# Antibody Fv design against Rhodovulum ribosome-binding factor A

A tyrosine on one strand of Rhodovulum ribosome-binding factor A, the target, met both chains of the starting antibody Fv. The surrounding site included a hydrophobic patch between helix and strand and several acidic side chains. All structures and binding outcomes here were computed, and none came from an assay.

Target sequence: MENIAKAIEEVVRDRFADVRIVRVDVEEGQDHDGDQVFFVRVVFDSEIKDLDAAKLSGITRHLRSRLFDLGDERFPYTRFISQADFEGEAA

Starting Fv: VH: EVQLVESGGGLVQPGGSLRLSCAASGFLVIINSIHWVRQAPGKGLEWVAYITQINDLIYYADSVKGRFTISADTSKNTAYLQMNSLRAEDTAVYYCARLRVSKFFRYGYFDYWGQGTLVTVSS VL: DIQMTQSPSSLSASVGDRVTITCRASQSGNIYVAWYQQKPGKAPKLLIYSTSSLQSGVPSRFSGSRSGTDFTLTISSLQPEDFATYYCQQNQVLGLVTFGQGTKVEIK

Structure prediction before any mutation:
């Protein structure tokens, strides 16, 4: 798991090198069909409208390619949240 | 500054088709997923469909699977709901709503809603 | 799928009353609930998110809580503008969303 989470974080940081990525969190779980998946939360320190749509639309393909190289076929469900929104949400 | 504007509602006969649009401003549709939620006259809220372009995933309520198709155009920052094989029970106000991404995995909440567009399916 | 059973379906109350509305989840676990207010002819408005967090601009008389599988919206002192229909909402893994059936709060 630690190697997988690091690999996911590397892909995100490499693709969004021009954005301050505060943290990348990864959780294992199941989707609504019972398939094993990853839940990925990317916290970034920028205005949400400043994110590049082209880089966003390719992120899942890049993540799946990297996971495949590690022998993992679990789907990486990915969500982006700004640092302001993340810190503004109560525990 | 966040705004959602639905359009495309109207009167249609059973078995007909209609396409709804949800134009978004103040946020990117690709980041914050757009959901369609409908409300039949005098009834409660019913979730209909959702698309996430980051993950290339689409989800539908069982009541509309096979008849409705959700899509989005990131260049226009707009989501669409193509409704085919319409039935009387599809008569409702259709809202589009922005899902606010929660810091708690898998959870989100609708912080912005459009004004709604009325779809009437009647002979 | 997680079902949300909301009660009561309607209630009558006077200005100043304490009002409590409950949604029961069909499963236990790590569930978070949002609460919405809707007035006739208007879109729903978010009141409470993440079970107990107050949305910006919402009066502090609104609060949310959880006990086991029961999620509660409380209005500590009902105001004239609070007569509306209220909905709870949860979403399942990967975005499947369920609303409660609604509670209409009417003037007594």
């Amino acid at each position: 798991m630690e190697n997988i989470a690091k690999a996911i974080e590397e892909v995100v940081r490499d693709r969004f090198a021009d954005v301050r990525i505060v943290r990348v969190d990864v959780e294992e779980g199941q989707d609504h069909d019972g398939d094993q998946v990853f839940f990925v939360r990317v916290v970034f320190d920028s205005e949400i409208k400043d994110l590049d749509a082209a880089k966003l639309s390719g992120i899942t393909r890049h993540l799946r390619s990297r996971l495949f190289d590690l022998g993992d076929e679990r789907f990486p469900y990915t969500r982006f949240i700004s640092q302001a929104d993340f810190e503004g949400e109560a525990a | 500054e966040v705004q959602l504007v639905e359009s495309g509602g109207g009167l249609v006969q059973p078995g007909g088709s209609l396409r709804l649009s949800c134009a978004a401003s103040g946020f990117l549709v690709i980041i914050n997923s757009i959901h369609w939620v409908r409300q039949a006259p005098g009834k409660g809220l019913e979730w209909v469909a959702y698309i996430t372009q980051i993950n290339d995933l689409i989800y539908y309520a069982d009541s509309v699977k096979g008849r409705f198709t959700i899509s989005a155009d990131t260049s226009k920052n707009t989501a669409y709901l193509q409704m085919n094989s319409l039935r009387a029970e599809d008569t409702a106000v259709y809202y589009c709503a922005r899902l606010r991404v929660s810091k708690f995995f898998r959870y989100g909440y609708f912080d912005y809603w459009g004004q709604g567009t009325l779809v009437t399916v009647s002979s | 799928d997680i079902q949300m059973t909301q009660s009561p379906s309607s209630l009558s109350a006077s200005v100043g009353d304490r009002v409590t509305i409950t949604c029961r989840a069909s499963q236990s676990g790590n569930i978070y609930v949002a609460w919405y207010q809707q007035k006739p002819g208007k879109a729903p408005k978010l009141l409470i998110y993440s079970t107990s967090s107050l949305q910006s601009g919402v009066p502090s008389r609104f609060s949310g809580s959880r006990s086991g599988t029961d999620f509660t919206l409380t209005i500590s002192s009902l105001q004239p503008e609070d007569f509306a229909t209220y909905y709870c909402q949860q979403n399942q893994v990967l975005g499947l969303v369920t609303f409660g059936q609604g509670t209409k709060v009417e003037i007594k």

Binder residues carry H: for the heavy chain or L: for the light chain, and target residues have no prefix. Numbering is sequential along each chain. Each step was made on the parent sequence, the best design up to that point, and substitutions were carried forward only where stated.

Step 1. Per the model, H:N55G probably impaired recognition of the target. In CDR-H2, H:N55 had rested against F75 and Y77 and hydrogen-bonded to the backbone of T78. Glycine kept none of this, and the neighbouring H:I54 lost its backbone hydrogen bond to T60. The asparagine therefore seemed both to grip the strand and to position its own loop.

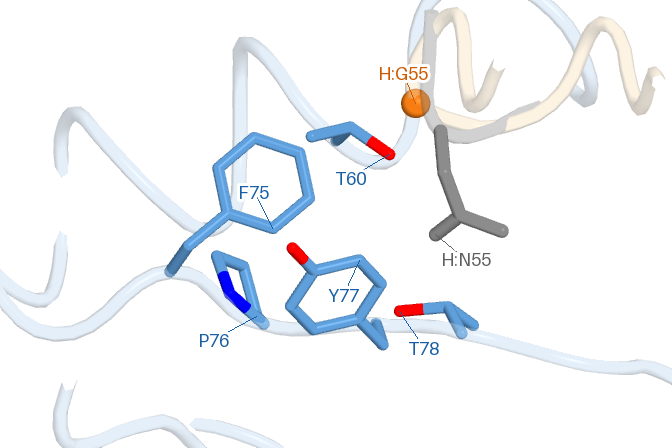
H:N55G is shown with the old side chain in gray, the new residue in orange and target residues T60, F75, Y77 and T78 in blue. Each close-up shows one of several predicted models, with close polar atoms joined by dashes; the text goes by what most predictions agree on, which may be fewer bonds.

Step 2. The takeaway for H:I31R/H:Y59G was that predicted binding deteriorated sharply. H:I31 in CDR-H1 had sat among I48, L51, L56 and F80, while H:Y59 in CDR-H2 had leaned on H32. The variant could not be placed reliably on the target. Burying a charge in a hydrophobic patch was a plausible cause, but its effect could not be separated from the loss of the tyrosine ring.

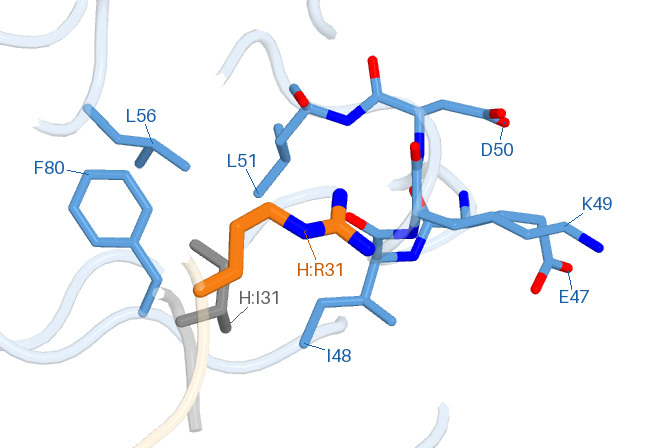
H:I31R is laid onto the earlier design's pose, near target residues I48, L51, L56 and F80.

Step 3. H:I54V/L:L94R made predicted binding essentially no different. The smaller valine in CDR-H2 kept F80 and the backbone hydrogen bond to T60, and traded L56 for T78. In CDR-L3, arginine retained the leucine's contacts with D31 and Y77, reached F75 and H32, and formed a salt bridge with D31. Hydrogen bonds from CDR-H3 to R41 and E89 were lost, possibly offsetting those gains.

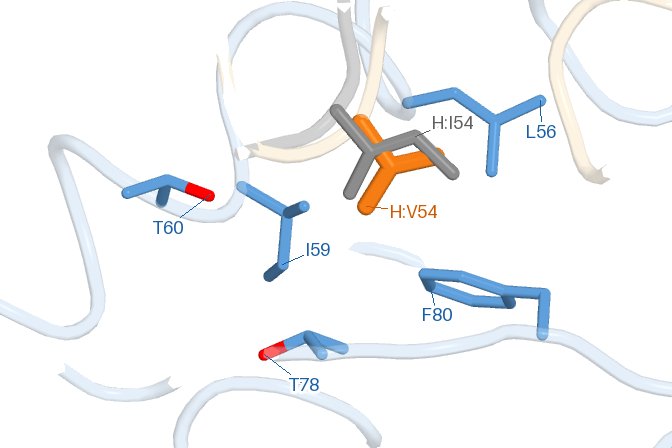
H:I54V is shown with target residues L56, T60, T78 and F80.

Step 4. H:I54W/L:L94I, when placed in the parent sequence, left modelled binding about where it was. Tryptophan gave up L56, lay against I59, T78 and F80, and added a hydrogen bond to the T78 backbone. Isoleucine kept D31 and Y77 while adding V37, F39 and backbone hydrogen bonding to H32. Elsewhere, the salt bridge from H:R106 to E27 disappeared. H:54 appeared to accept both small and large hydrophobic residues.

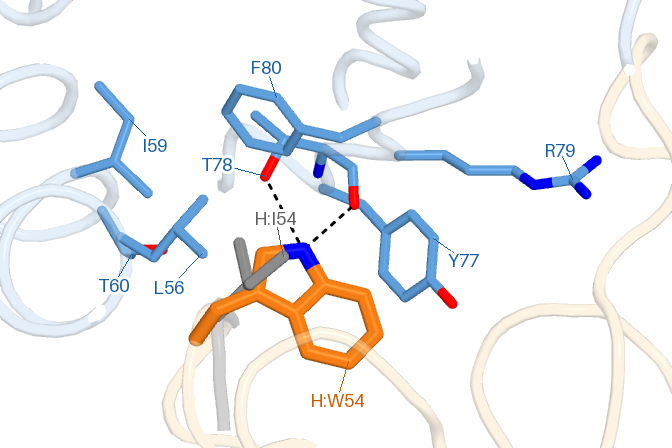
H:I54W is shown with target residues I59, T60, T78 and F80.

Step 5. Per the model, L:Y49R probably left recognition of the target intact. This framework tyrosine had touched E89, whereas arginine hydrogen-bonded to the backbone of the terminal A91. No salt bridge with E89 formed, and H:S102 lost its hydrogen bond to that glutamate, so the added charge brought no evident benefit.

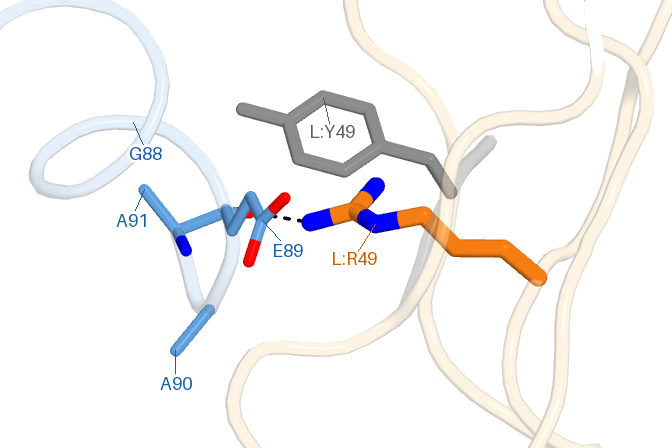
L:Y49R is shown with target residues E89, A90 and A91.

Step 6. For H:N55A/H:S102G, the takeaway was that computed binding deteriorated. Alanine only grazed T60, F75 and Y77 and lacked the hydrogen bond to T78. Glycine in CDR-H3 lost the serine's hydrogen bond to E89. That bond had already vanished in steps 3 to 5 without a net penalty, which, together with step 1, made the missing asparagine the likelier cause.

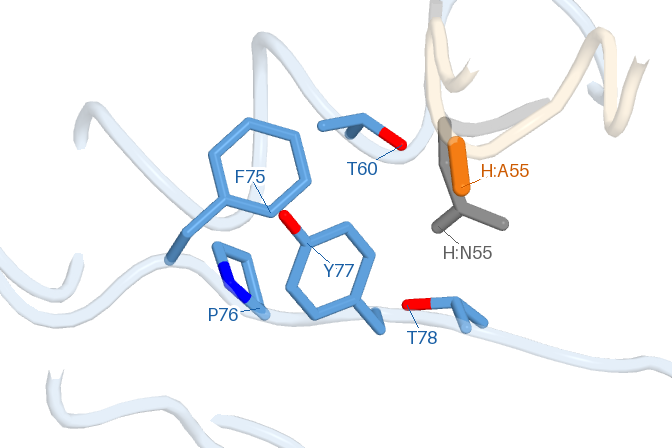
H:N55A is shown with target residues T60, F75, Y77 and T78.

Step 7. H:V101Y made no appreciable difference to predicted binding. Valine and tyrosine both lay against R79 from CDR-H3, while L:Y49 lost touch with E89 in the variant. An aromatic ring can stack well on arginine, but here the larger side chain found no additional partner.

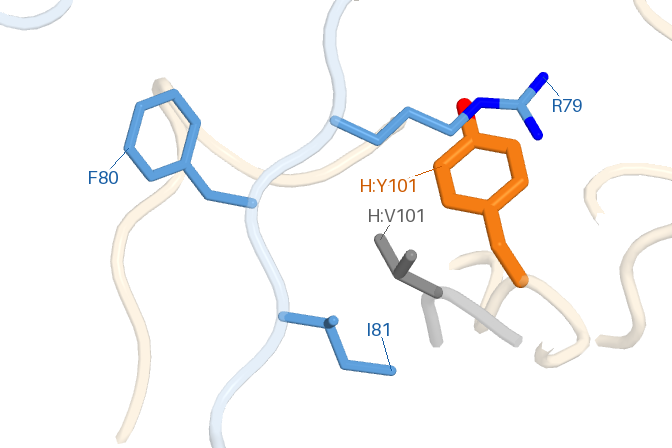
H:V101Y is shown with target residues R79, F80 and I81.

Step 8. Placed in the parent sequence, H:I30L/H:G108A left expected binding roughly unchanged. Leucine in CDR-H1 preserved the isoleucine's contacts with A53 and L56, though not with S57, and neither residue at H:108 engaged the target. In CDR-H3, H:F104 gained D25, V26 and E27 as H:S102 and H:K103 lost contacts, apparently an even exchange.

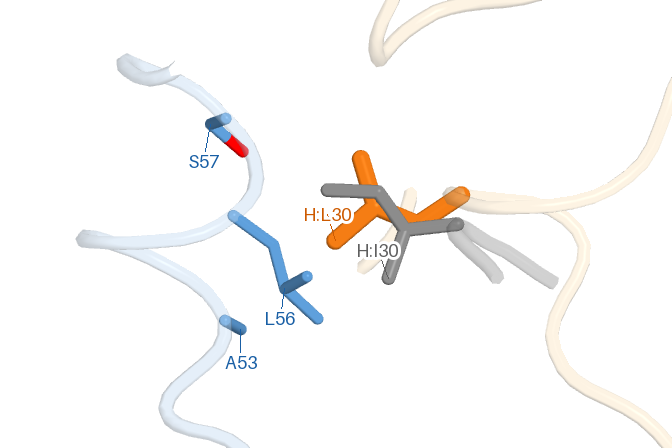
H:I30L is shown with target residues A53, L56 and S57.

Step 9. According to the model, H:L28K/H:L99M probably preserved recognition of the target. H:L28 in CDR-H1 had only brushed I48 and L51, and lysine approached D50 just as lightly, without a salt bridge. H:99 in CDR-H3 made no lasting contact before or after. Both positions seemed peripheral in this pose.

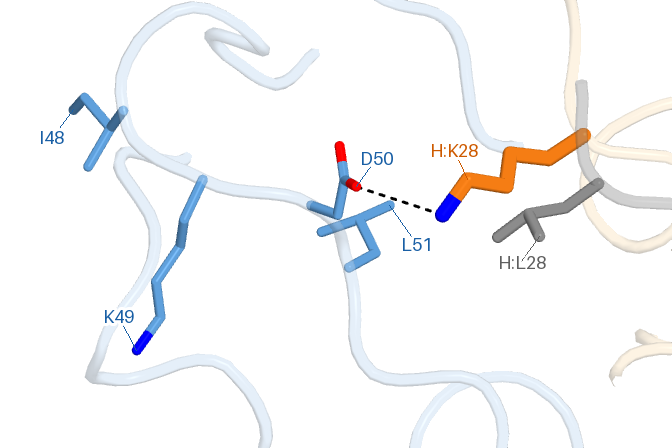
H:L28K is shown with target residues I48, D50 and L51.

Step 10. The takeaway for H:I31P/L:Y49F was a large drop in predicted binding. No dependable pose emerged, so new contacts could not be read. Proline removes a backbone NH and restricts loop shape, which may have pulled CDR-H1 off I48, L51, L56 and F80. L:Y49, beside E89, had already tolerated arginine. Suspicion thus fell on H:31, as in step 2, although it was never changed alone.

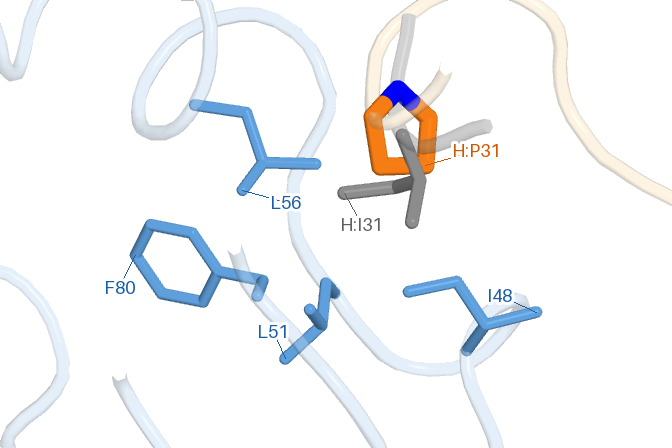
H:I31P is shown with target residues I48, L51, L56 and F80.

Step 11. H:T52I made predicted binding stronger. Threonine at this CDR-H2 position had no stable contact, whereas isoleucine reached Y77, the tyrosine already flanked by H:N55, H:L57 and L:L94. Isoleucine keeps threonine's branching but is longer and nonpolar, so it probably covered the ring better, outweighing the lost contact between H:I31 and I48. H:T52I was carried forward into the parent sequence.

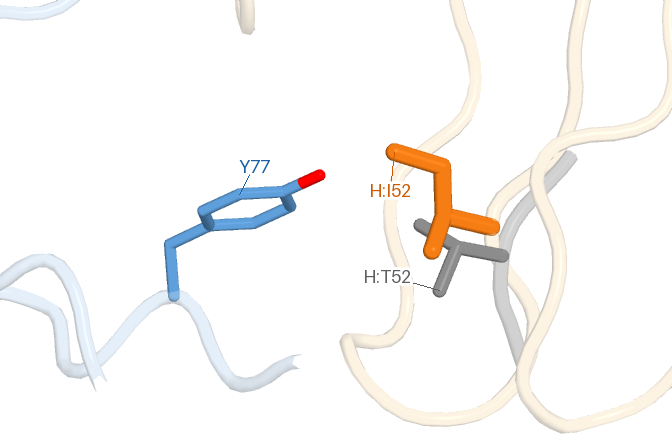
H:T52I is shown with target residue Y77.

Step 12. L:Y49G, when placed in the new parent sequence, left computed binding about where it was. The tyrosine by then only skimmed A90. Glycine made no persistent contact, and H:K103 gained a backbone hydrogen bond with A90. As in step 5, the ring appeared dispensable for binding.

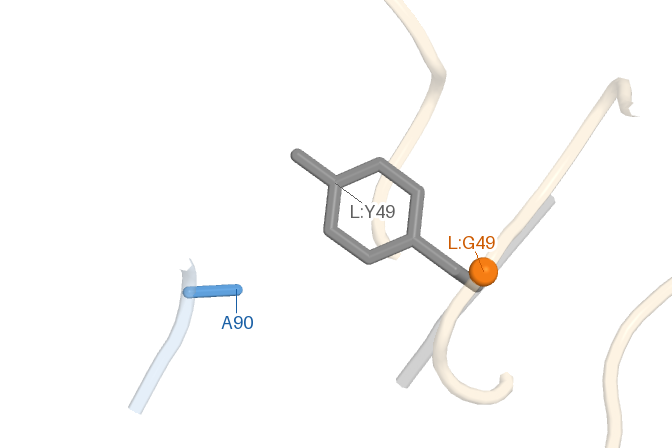
L:Y49G is shown with target residue A90.

Step 13. Per the model, H:R106G probably weakened recognition of the target. This CDR-H3 arginine had formed a salt bridge with E27 and rested on F39. Glycine did neither, although H:F105 picked up a contact with E27. The cost may have come from the lost interactions, from a more flexible loop, or from both.

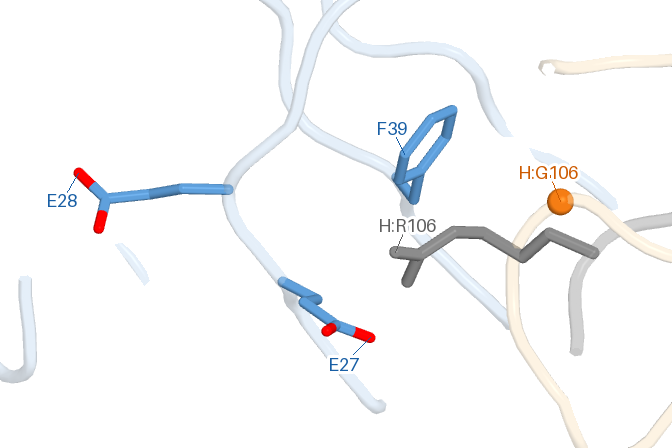
H:R106G is shown with target residues E27, E28 and F39.

Step 14. For H:F104W/H:R106I, the takeaway was that modelled binding held steady. Tryptophan in CDR-H3 kept the phenylalanine's contact with A91 and added R41, while H:V101 gained a backbone hydrogen bond to R79. Isoleucine lost E27 and F39 just as glycine had, so the salt bridge was not indispensable. Either the new contacts compensated, or isoleucine held the loop's shape better than glycine.

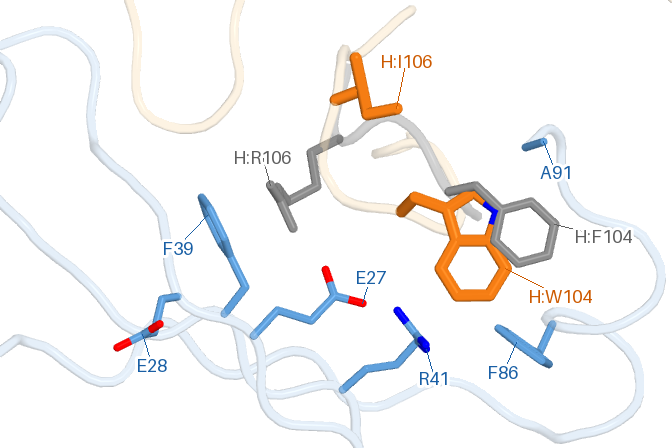
H:F104W/H:R106I is shown with target residues E27, F39, R41 and A91.

Step 15. H:S102I/L:L96G made computed binding stronger. In the parent sequence, H:S102 had only glancing contact with R79 and E89, whereas isoleucine settled against E89, presumably along its nonpolar part. H:F104 gained D25, E27 and F39, while H:K103 lost hydrogen bonds to R41 and F86 and H:N55 left F75. L:96 in CDR-L3 did not engage the target in either form, but glycine may have given CDR-H3 room to shift. Neither substitution could be credited alone, and both were carried forward.

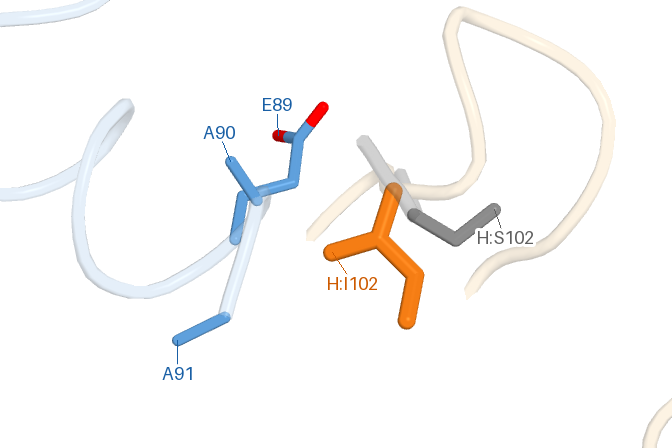
H:S102I is shown with target residues E89, A90 and A91.

Step 16. H:N55D, when placed in this parent sequence, shifted predicted binding unfavorably. Aspartate kept Y77 and a hydrogen bond to the T78 backbone, but no longer packed against T78. That small change in contacts did not fully explain the result. A charged carboxylate is harder to strip of water than a neutral amide, which probably mattered beside the aromatic ring.

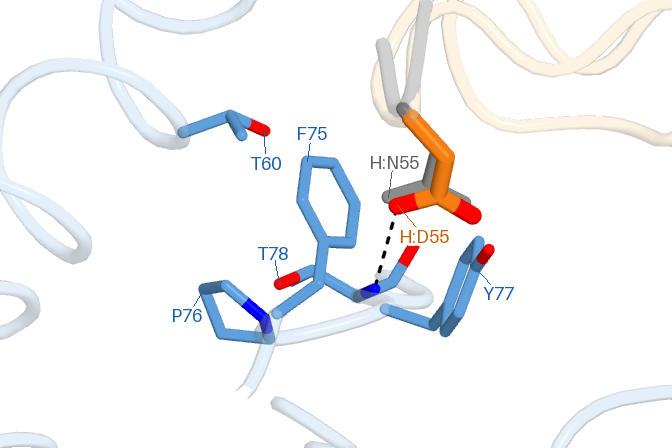
H:N55D is shown with target residues T60, F75, Y77 and T78.

Step 17. Per the model, H:N55D/L:S53K probably impaired recognition of the target. Aspartate again kept Y77 and the hydrogen bond while losing its packing against T78. Neither serine nor lysine at L:53 in CDR-L2 held a target contact. Given step 16, the aspartate was the likely cause, and the lysine did not rescue it.

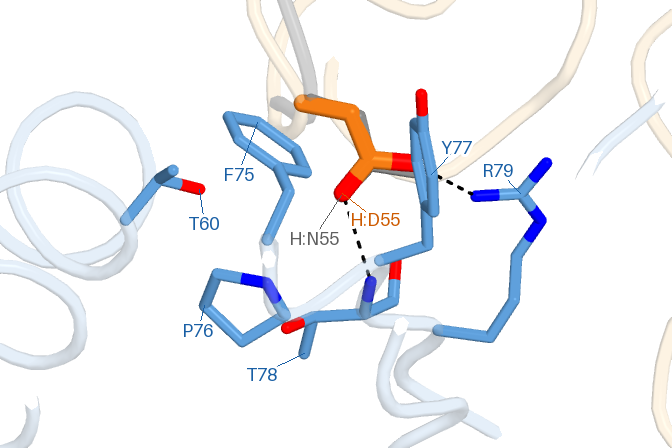
H:N55D is shown with target residues F75, Y77, T78 and R79.

The best design overall was H:T52I/H:S102I/L:L96G, from step 15. It was predicted to bind far better than the starting Fv, with moderate confidence in the modelled interface.

Final Fv: VH: EVQLVESGGGLVQPGGSLRLSCAASGFLVIINSIHWVRQAPGKGLEWVAYIIQINDLIYYADSVKGRFTISADTSKNTAYLQMNSLRAEDTAVYYCARLRVIKFFRYGYFDYWGQGTLVTVSS VL: DIQMTQSPSSLSASVGDRVTITCRASQSGNIYVAWYQQKPGKAPKLLIYSTSSLQSGVPSRFSGSRSGTDFTLTISSLQPEDFATYYCQQNQVLGGVTFGQGTKVEIK

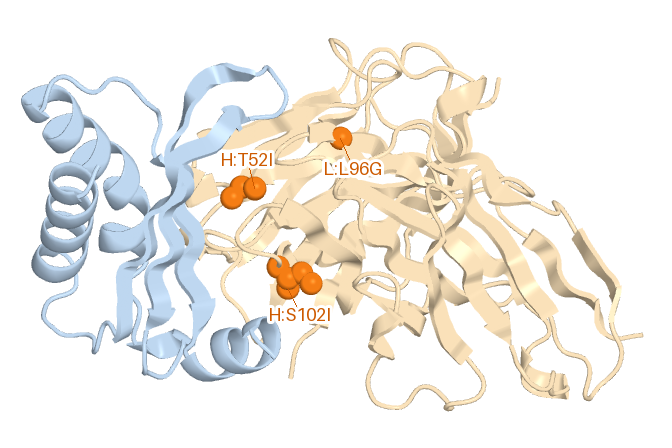
The final complex is shown with the target in pale blue, the binder in pale orange and the side chains that differ from the start as orange spheres.

The predictions favored a binder that covered the target's hydrophobic surfaces with CDR-H1 and CDR-H2. The patch around L56 and F80 suited isoleucine at H:31, an aliphatic residue at H:30 and hydrophobic residues of varied size at H:54. At Y77 and T78, the neutral amide of H:N55 did better than every alternative tried, with H:L57 and L:L94 alongside. Isoleucine was preferred to threonine at H:52, although its contact with Y77 was not a steady feature of the final model.

In CDR-H3, the predictions favored H:I102 against E89 in combination with L:G96. That design placed aromatic residues at H:104 and H:105 over F39, and paired H:R100 with D85 and H:R106 with E27. L:49 was permissive, and variants adding positive charge at H:28, L:49 or L:94 brought no predicted gain. The changes to avoid were glycine or aspartate at H:55, glycine at H:106 and, on the evidence of paired substitutions, alanine at H:55 and arginine or proline at H:31.